The site on this target is a difficult mix for a small binder: greasy patches that want to be covered lie among acidic and basic side chains that want partners of their own. A binder has to bury the first without leaving the second unpaired or facing like charge.

The target is a glycerophosphodiester phosphodiesterase from Acidimicrobiales, an enzyme family that hydrolyses glycerophosphodiesters. The binder is a 76-residue helical miniprotein. Every structure and every effect on binding below was computed, a reasonable guess from a prediction model and not a measurement.

Target sequence: MSVRLIAHRGGSADAPANTPEAVMAAAAHGATDVEIDLHQTADGHLVVTHDALHGTRFISEMTIRHFATSQDDAGHPTVRLADVVDAASDAGLGLYLDVKQLLPGGIETVADVVDRSAARDRTVFASFRADLALEARRLTDLTTSVLFHDPGLDLNSLVACTGCDFLHPCFDVFGDPLAHFTPAWLDRARRTGAGIITWNTTSDEVADTVLEMGVDGICADDPAMLVRAVSRRATSPTRG

Starting binder sequence: MKSVQEKFEGLSEEAQRVFLMILEDFNSEEEAIEVLEALAKKGNPENSEKLKKIVEDKKDKIDPETLKEIKKYLKK

The two are predicted to dock like this:
Amino acid sequence: MSVRLIAHRGGSADAPANTPEAVMAAAAHGATDVEIDLHQTADGHLVVTHDALHGTRFISEMTIRHFATSQDDAGHPTVRLADVVDAASDAGLGLYLDVKQLLPGGIETVADVVDRSAARDRTVFASFRADLALEARRLTDLTTSVLFHDPGLDLNSLVACTGCDFLHPCFDVFGDPLAHFTPAWLDRARRTGAGIITWNTTSDEVADTVLEMGVDGICADDPAMLVRAVSRRATSPTRG
Amino acid sequence: MKSVQEKFEGLSEEAQRVFLMILEDFNSEEEAIEVLEALAKKGNPENSEKLKKIVEDKKDKIDPETLKEIKKYLKK
């Protein structure tokens, strides 16, 4: 019943994005969940980073050794899924895994890492790859979410084909996301039976608006902003 | 009606994956059905060319790594 307050990449204002330190910082700011970006190396290792391309190579074409060397050369830590899972478990946060790419069998590898932690019951397998979300639902009992940019997307077909638990519209790519979070769009989304998690919560106005719409989660770079929005709403007479 | 879900479930797992990789650009049930029917009969040269055209028309909206997988499937 309570709305998820999701720190994008761990809420990177206070620590490097997609790191255990960012996860701990998100908790300190009052986030309920942390979102992280997940890839798999050619030799099967689950790494946490946003960009699929490092130098001239896709992560899916690199071994963990090559990936780690590339990260060292760029002055970045090499972060594994297990490191973030441990941090989230220690901090009492849910995990929102934005899975960018996996090898065949990679769903089971993700599940193995998550299943051993206290964060397991609060983990969402999310992806822009609706096929990965379907595979996760078929092979595991993880909660699933599908991200998308297009406000005109056929949500009924998406949910009917994937069975996803959440729809995750990312409408900020069009400038003002509020132009697309309309009552008509919300009605279409709710008719699917899926929950709704929104991105990007760029301002107090966006946060207040989407919370008033009754979404199930809101995602932002600044988790403190999300907490303030919930606090404002809790003291509103119309909220009761 | 013969639903998107029913047509989808009738596809091979590989075809289902390809459909979902393309789906994010569909704005109507009719568009989805068109692709589902073409995938169901991919072995037919007419449907194979239809699929290639659909993918080409959408290529700028599909992640490059995902597009590579779709094209690999279409060559089968």

On the target, Ala130, Leu134, Leu158 and Cys161 supply much of the greasy surface, with Leu153 and Phe58 further out. Arg129, Asp131, Arg138, Asp150 and Asp154 supply the charge. In the starting model, binder helices 1 and 2 covered the greasy centre, the loop after helix 2 ran along Asp150 to Asp154, and helix 5 reached Phe58 and Ser60.

## Trial 1: E13K, R17N, A32D

Three substitutions went in together. On binder helix 2, Glu13 had only grazed target Arg138, while Arg17 packed against Asp131 and formed a salt bridge with it, despite having Arg129 close by. Ala32, on helix 3, lightly touched Asp154 and Ser157.

My read on the trio: probably a loss in affinity. The best design so far remained the starting one. The model could not place the variant reliably, so no new contacts can be described. One likely contributor was R17N, which removed the positive charge facing Asp131, but the three effects were not separated.

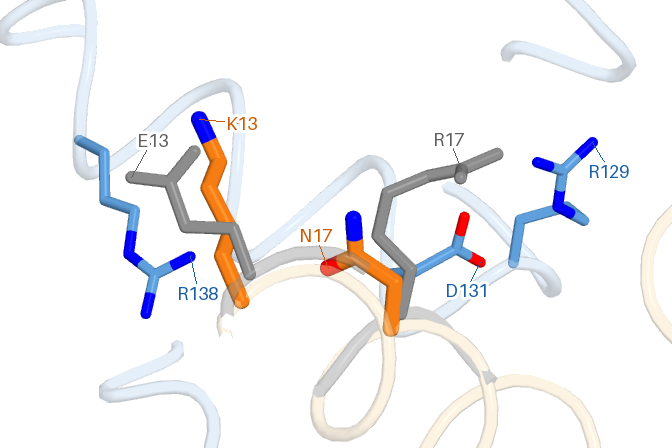
Close-up of R17N and E13K with target residues Arg129, Asp131 and Arg138; the old side chains are gray, the new ones orange and the target's residues blue. The close-ups each come from a single predicted structure, whose polar contacts are dashed; some don't hold up in repeat predictions, and the text doesn't count them.

## Trial 2: F8L, L23D, E69F

Phe8 on helix 1 packed against target Leu134 and Cys161, and Leu23 on helix 2 packed against Leu158. Glu69, on helix 5, made only slight contact with Arg129. The substitutions gave a smaller greasy side chain, an acid and an aromatic ring, respectively.

Note on the three together: predicted binding went down, by a large margin, and the starting design was kept. No dependable new interface emerged. L23D probably hurt, since it set a charged group against greasy Leu158, though the trial could not apportion the blame.

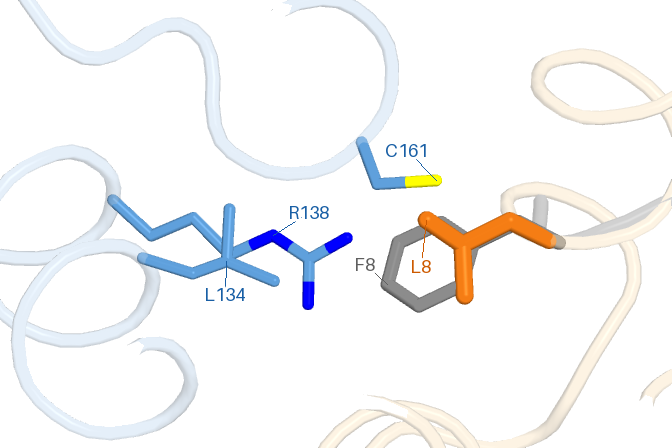
Close-up of F8L, the variant laid onto the earlier design's pose, with target residues Leu134, Arg138 and Cys161.

## Trial 3: L20F

Leu20 sat in the middle of helix 2, packed among target Ala130, Asp131, Leu134 and Thr162. This single substitution kept the side chain greasy but made it larger and aromatic.

With L20F in place, predicted binding fell, and the best design so far was unchanged. The new ring's position was too uncertain to interpret. A plausible reason is size: a spot that suited leucine may not have had room for phenylalanine.

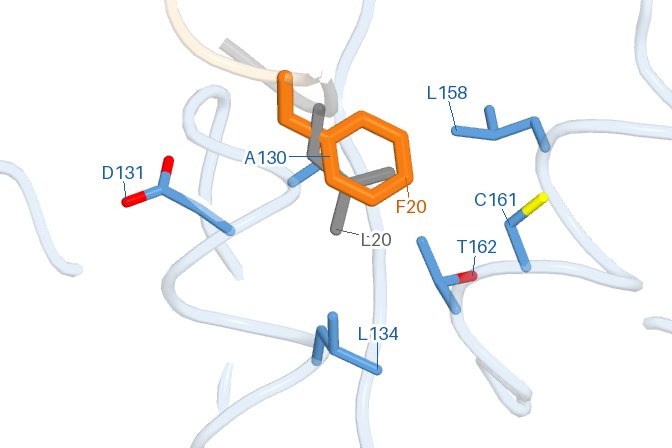
Close-up of L20F with target residues Ala130, Asp131, Leu134, Leu158, Cys161 and Thr162.

## Trial 4: V4F, R17K

Val4, on helix 1, packed against target Ser157. Arg17 again started from its packing and salt bridge with Asp131. Here it became lysine, which keeps the positive charge, while Val4 became a much bulkier aromatic.

My read on the pair: probably a loss in affinity, and a large one. Neither substitution was carried forward. The model settled on no trustworthy arrangement. The extra bulk of Phe4 may have been hard to fit beside Ser157, but the lysine could equally have contributed.

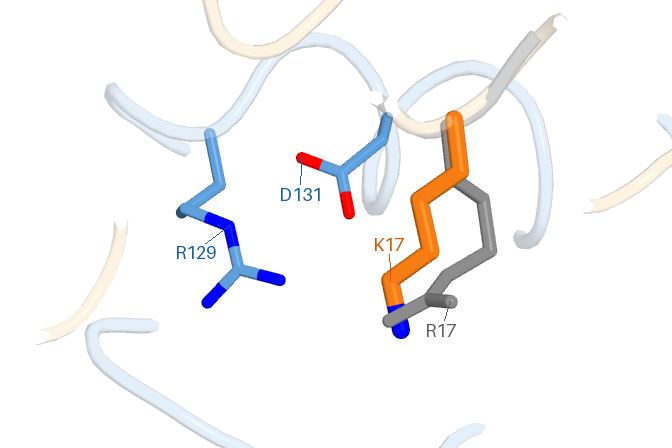
Close-up of R17K with target residues Arg129 and Asp131.

## Trial 5: F8I

Phe8 was substituted alone this time. Its ring packed against target Leu134 and Cys161, and isoleucine offered a greasy but smaller, non-aromatic replacement.

Note on F8I: predicted binding went down sharply, so Phe8 stayed. The contacts of Ile8 could not be read with any assurance. Since the replacement was still greasy, the likely loss was the ring's size and aromatic surface.

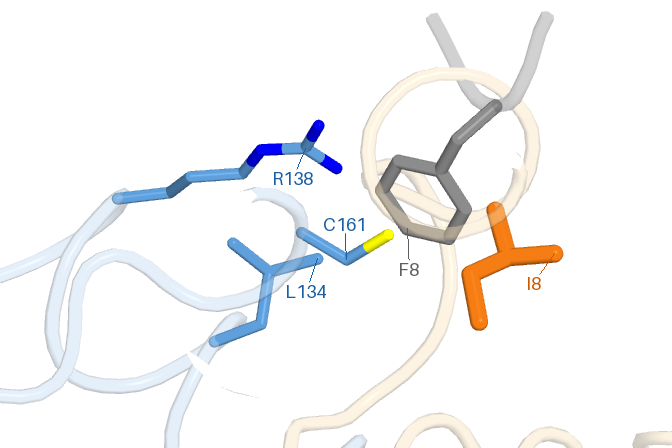
Close-up of F8I, the variant laid onto the earlier design's pose, with target residues Leu134, Arg138 and Cys161.

## Trial 6: Q16E, S28Y, E65L

Gln16 on helix 2 hydrogen-bonded to target Arg138. Ser28, in the loop, grazed Asp154. Glu65 on helix 5 packed against Phe58 and hydrogen-bonded to Ser60. The substitutions brought in an acid, a large aromatic and a greasy side chain.

With all three in place, predicted binding fell far below that of the best design so far, which was retained. The new interface was left unresolved. Leu65 could not make a side-chain hydrogen bond to Ser60, a probable cost, but one mixed with two other changes.

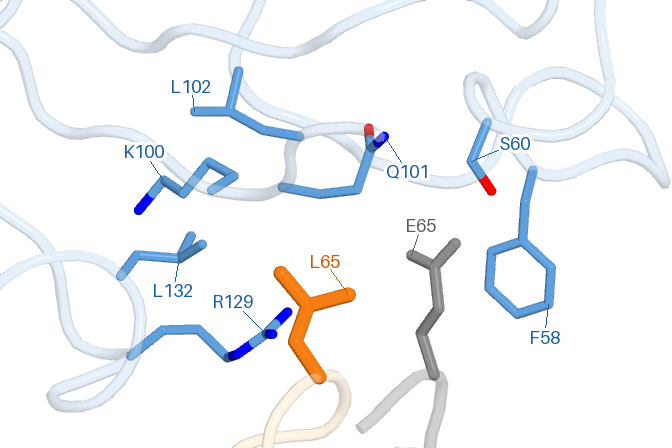
Close-up of E65L, the variant laid onto the earlier design's pose, with target residues Phe58, Ser60, Lys100, Gln101, Leu102, Arg129 and Leu132.

## Trial 7: E65K, T66W

Glu65 was substituted again, now to lysine, from the same contacts with target Phe58 and Ser60. Its neighbour Thr66, which only skimmed Arg129, became tryptophan.

My read on the pair: probably a loss in affinity. The starting design still stood. The modelled placement was too unsure to show what either new side chain touched. Reversing the charge at position 65 may have disturbed the pairing with Ser60, though the bulky Trp66 could also have been responsible.

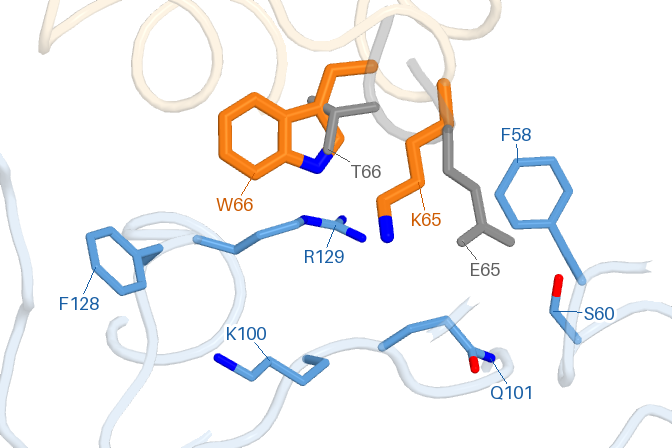
Close-up of E65K and T66W with target residues Phe58, Ser60, Lys100, Gln101, Phe128 and Arg129.

## Trial 8: L23Q

Leu23 packed against target Leu158 from helix 2. Glutamine, tested alone, is polar but uncharged.

Note on L23Q: predicted binding went down by a wide margin, and Leu23 was kept. No firm contacts could be assigned to Gln23. The likely reason is polarity: an amide is a poor match for the greasy surface of Leu158.

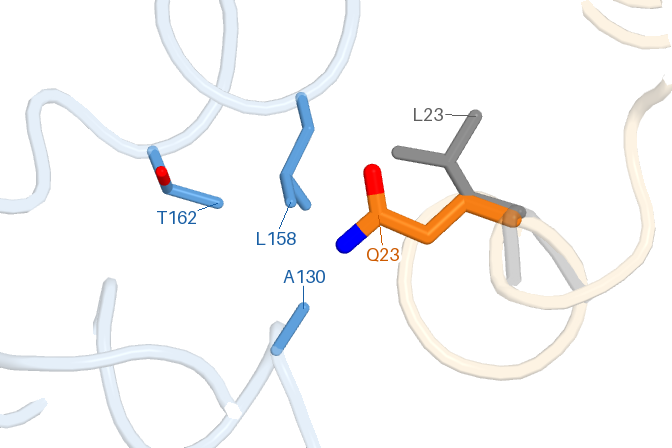
Close-up of L23Q, the variant laid onto the earlier design's pose, with target residues Ala130, Leu158 and Thr162.

## Trial 9: E24S

Glu24, near the end of helix 2, lightly touched target Phe128, Asp150 and Leu153. Serine is smaller and carries no charge.

With E24S in place, predicted binding rose, and this variant became the best design so far. Ser24 still brushed Asp150 and Leu153. Elsewhere, binder Met1 gained packing on Asn156 while Gln5 lost its packing on Ala160. Removing a negative charge from beside Asp150 probably eased some repulsion.

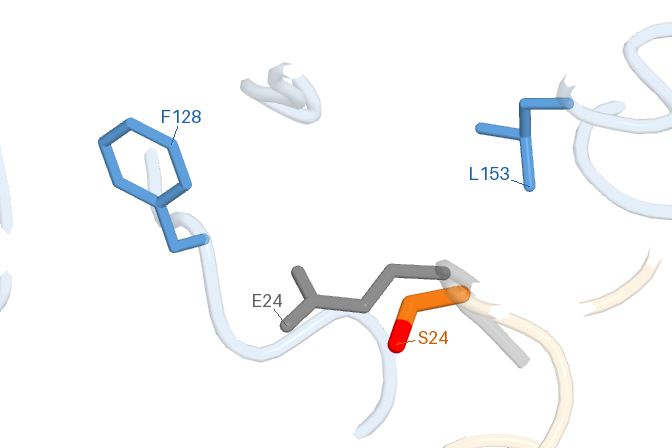
Close-up of E24S with target residues Phe128 and Leu153.

## Trial 10: F8D, S28A

Working from the Ser24 design, this trial replaced Phe8, packed on target Leu134 and Cys161, with an acid. Ser28, which barely met Asp154, became alanine.

My read on the pair: probably a large loss in affinity. The Ser24 design was retained. The model gave no reliable account of the altered interface. The charge of Asp8 was probably unwelcome against Leu134 and Cys161, although S28A was not tested apart from it.

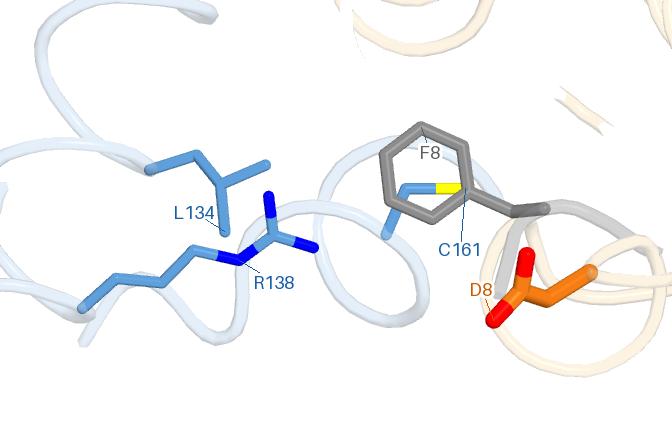
Close-up of F8D, the variant laid onto the earlier design's pose, with target residues Leu134, Arg138 and Cys161.

## Trial 11: N27P, E29L

Asn27, in the loop, hydrogen-bonded to target Asp150 and to the backbone of Gly152. Glu29, at the start of helix 3, made a hydrogen bond to Asp154 through its own backbone.

Note on the pair: predicted binding went down, and both substitutions were dropped. Pro27 packed on Leu153 and formed a backbone-to-backbone hydrogen bond with Asp154. Leu29 only grazed Asp154 and Ser157, while Gln5 regained its packing on Ala160. The loss of Asn27's side-chain hydrogen bonds may have mattered, but E29L was changed too.

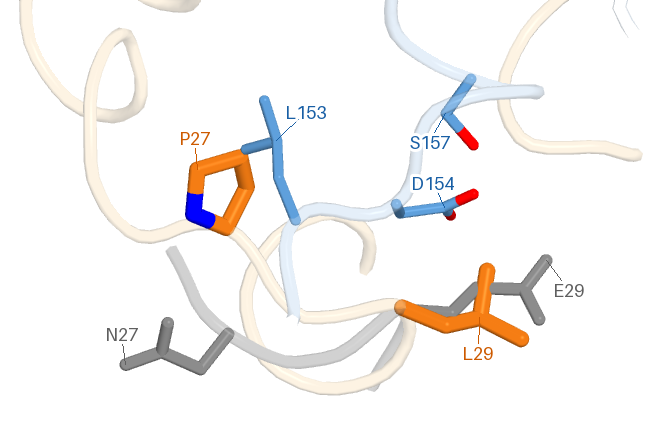
Close-up of N27P and E29L, the old binder laid onto the new pose, with target residues Leu153, Asp154 and Ser157.

## Trial 12: F19K, S24L

Phe19 on helix 2 made slight contact with target Cys161. Ser24, now part of the best design so far, brushed Asp150 and Leu153. The substitutions put a positive charge at one position and a greasy side chain at the other.

With both in place, predicted binding fell steeply, and Ser24 was kept. The new side chains had no position worth trusting. Lys19 may have brought an unhelpful charge close to Cys161, but the share due to Leu24 is unknown.

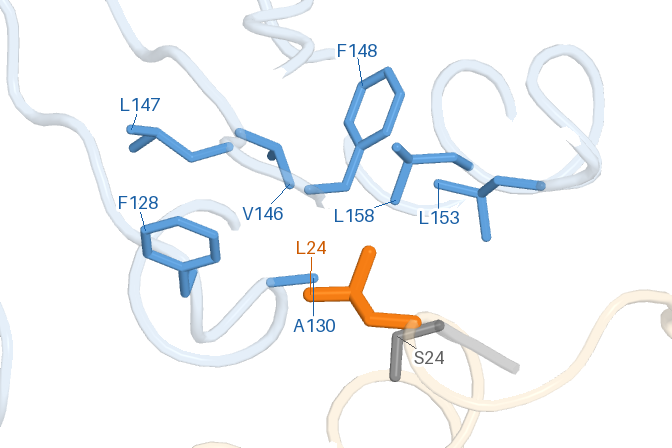
Close-up of S24L with target residues Phe128, Ala130, Val146, Leu147, Phe148, Leu153 and Leu158.

## Trial 13: F26I, N27P

N27P returned, this time beside F26I. Phe26 held a backbone-to-backbone hydrogen bond with target Asp154, and Asn27 again began with its bonds to Asp150 and Gly152.

My read on the pair: probably a gain in affinity. Both were carried forward with Ser24. Ile26 kept the backbone bond and packed on Ser157, Leu158 and Cys161; Pro27 lightly touched Gly152, Leu153 and Asp154. Gln5, Glu13 and Arg17 gained packing on Ala160, Arg138 and Glu135, while Met1, Phe8 and Glu29 lost contacts. The greasy packing of Ile26 is the likeliest help.

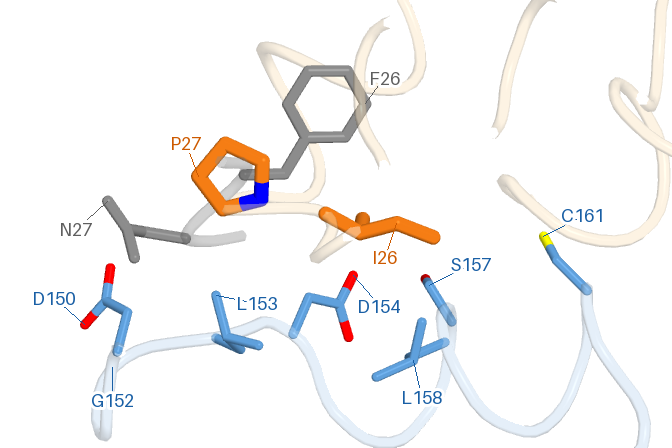
Close-up of F26I and N27P with target residues Asp150, Gly152, Leu153, Asp154, Ser157, Leu158 and Cys161.

## Trial 14: M21Y, E29P

Met21 on helix 2 packed on target Asp131. Glu29 now only touched Asp154 in passing. They became tyrosine and proline.

Note on the pair: predicted binding went down, by a large margin, and neither was kept. The binder shifted on the target. Tyr21 merely grazed Arg129, and Pro29 touched Asp154 and Ser157. Phe8, Arg17 and Leu23 packed on Leu134, Asp131 and Leu158, but Ser24 lost a hydrogen bond to the backbone of Phe128. Those gains leave the size of the drop unexplained.

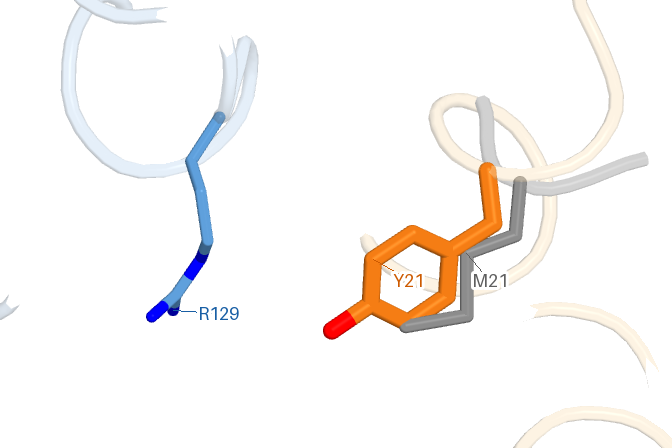
Close-up of M21Y, the old binder laid onto the new pose, with target residue Arg129.

## Trial 15: E29R, D63Q

Glu29 was substituted once more, from the same light touch on target Asp154, now to a basic side chain. Asp63, in the loop before helix 5, only just reached Arg129 and became glutamine.

With the pair in place, predicted binding fell, and the best design so far was unchanged. Arg29 made only light contact with Asp154 and Ser157, and Gln63 had no steady partner. Phe8 and Arg17 packed on Leu134 and Asp131, but Arg17 also sat near like-charged Arg129. Opposite charge near Asp154 was evidently not enough, and the contacts do not settle why.

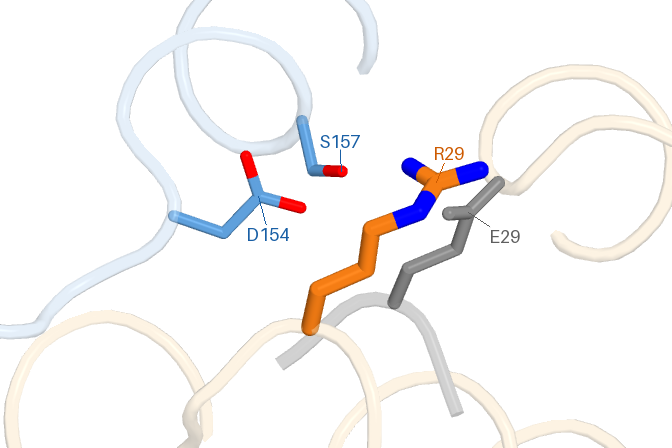
Close-up of E29R with target residues Asp154 and Ser157.

## Trial 16: D25N, E29P, A32M

Asp25, near the end of helix 2, packed on target Leu153. Glu29 lightly met Asp154, and Ala32 on helix 3 had no steady contact. The substitutions removed two acidic side chains and lengthened a short greasy one.

My read on the trio: probably a gain in affinity. All three were carried forward. Asn25 had no lasting contact, but Pro29 packed on Asp154 and Met32 on Ser157. Phe8, Arg17 and Met21 packed on Leu134, Asp131 and Arg129, while Glu13, Arg17 and Ser24 gave up earlier contacts with Arg138, Glu135 and Phe128. Met32's longer side chain probably helped by reaching Ser157, though the three were never separated.

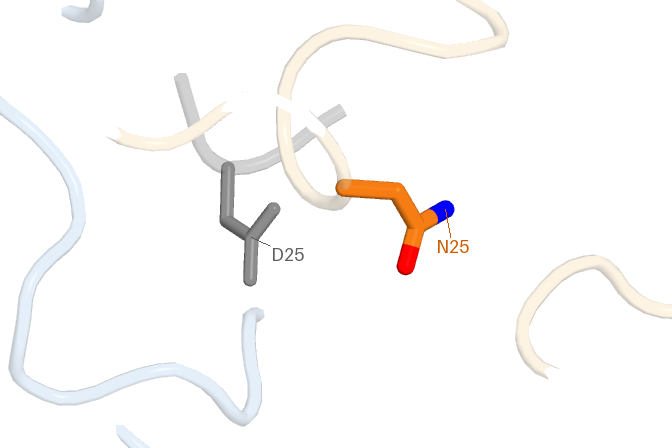
Close-up of D25N, the old binder laid onto the new pose, with no target residue close enough to be drawn.

## The final design

The last variant was the best overall, with predicted binding far better than the start. It combined E24S, D25N, F26I, N27P, E29P and A32M.

Final binder sequence: MKSVQEKFEGLSEEAQRVFLMILSNIPSPEEMIEVLEALAKKGNPENSEKLKKIVEDKKDKIDPETLKEIKKYLKK

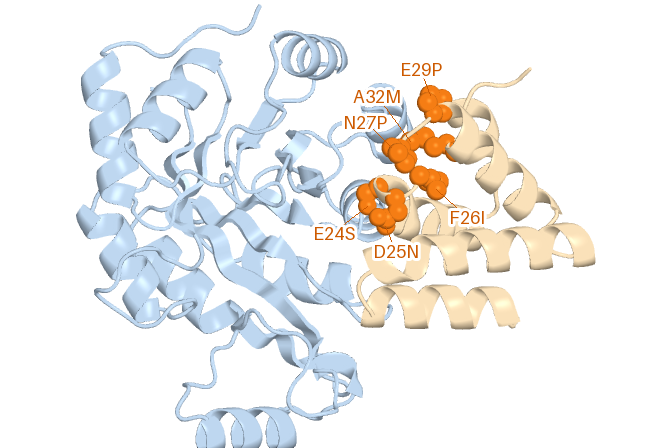
The whole final complex, with the target pale blue, the binder pale orange and the side chains that differ from the start shown as orange spheres.

## What this target wants from a binder

The predictions favor a greasy centre. Position 8 calls for phenylalanine: isoleucine alone was much worse, and the trials containing leucine or aspartate also failed. Position 23 calls for a greasy side chain against target Leu158, since glutamine alone was costly. Position 20 favors leucine over the larger phenylalanine.

Around that centre, the predictions favor keeping Arg17 near Asp131, Gln16 bonded to Arg138, and Glu65 against Phe58 and Ser60. Their replacements all came in losing combinations, so these are cautious preferences.

Along the loop and the start of helix 3, less negative charge near Asp150 and Asp154 looks favorable. Serine at 24 is the clearest case. Isoleucine at 26 with proline at 27, and proline at 29 with methionine at 32, did well in their combinations, but N27P and E29P also appeared in losing ones, so their value seems to depend on company. The things to avoid are polar or charged groups against Leu134 and Leu158, and the assumption that a basic residue near Asp154 will pay for itself.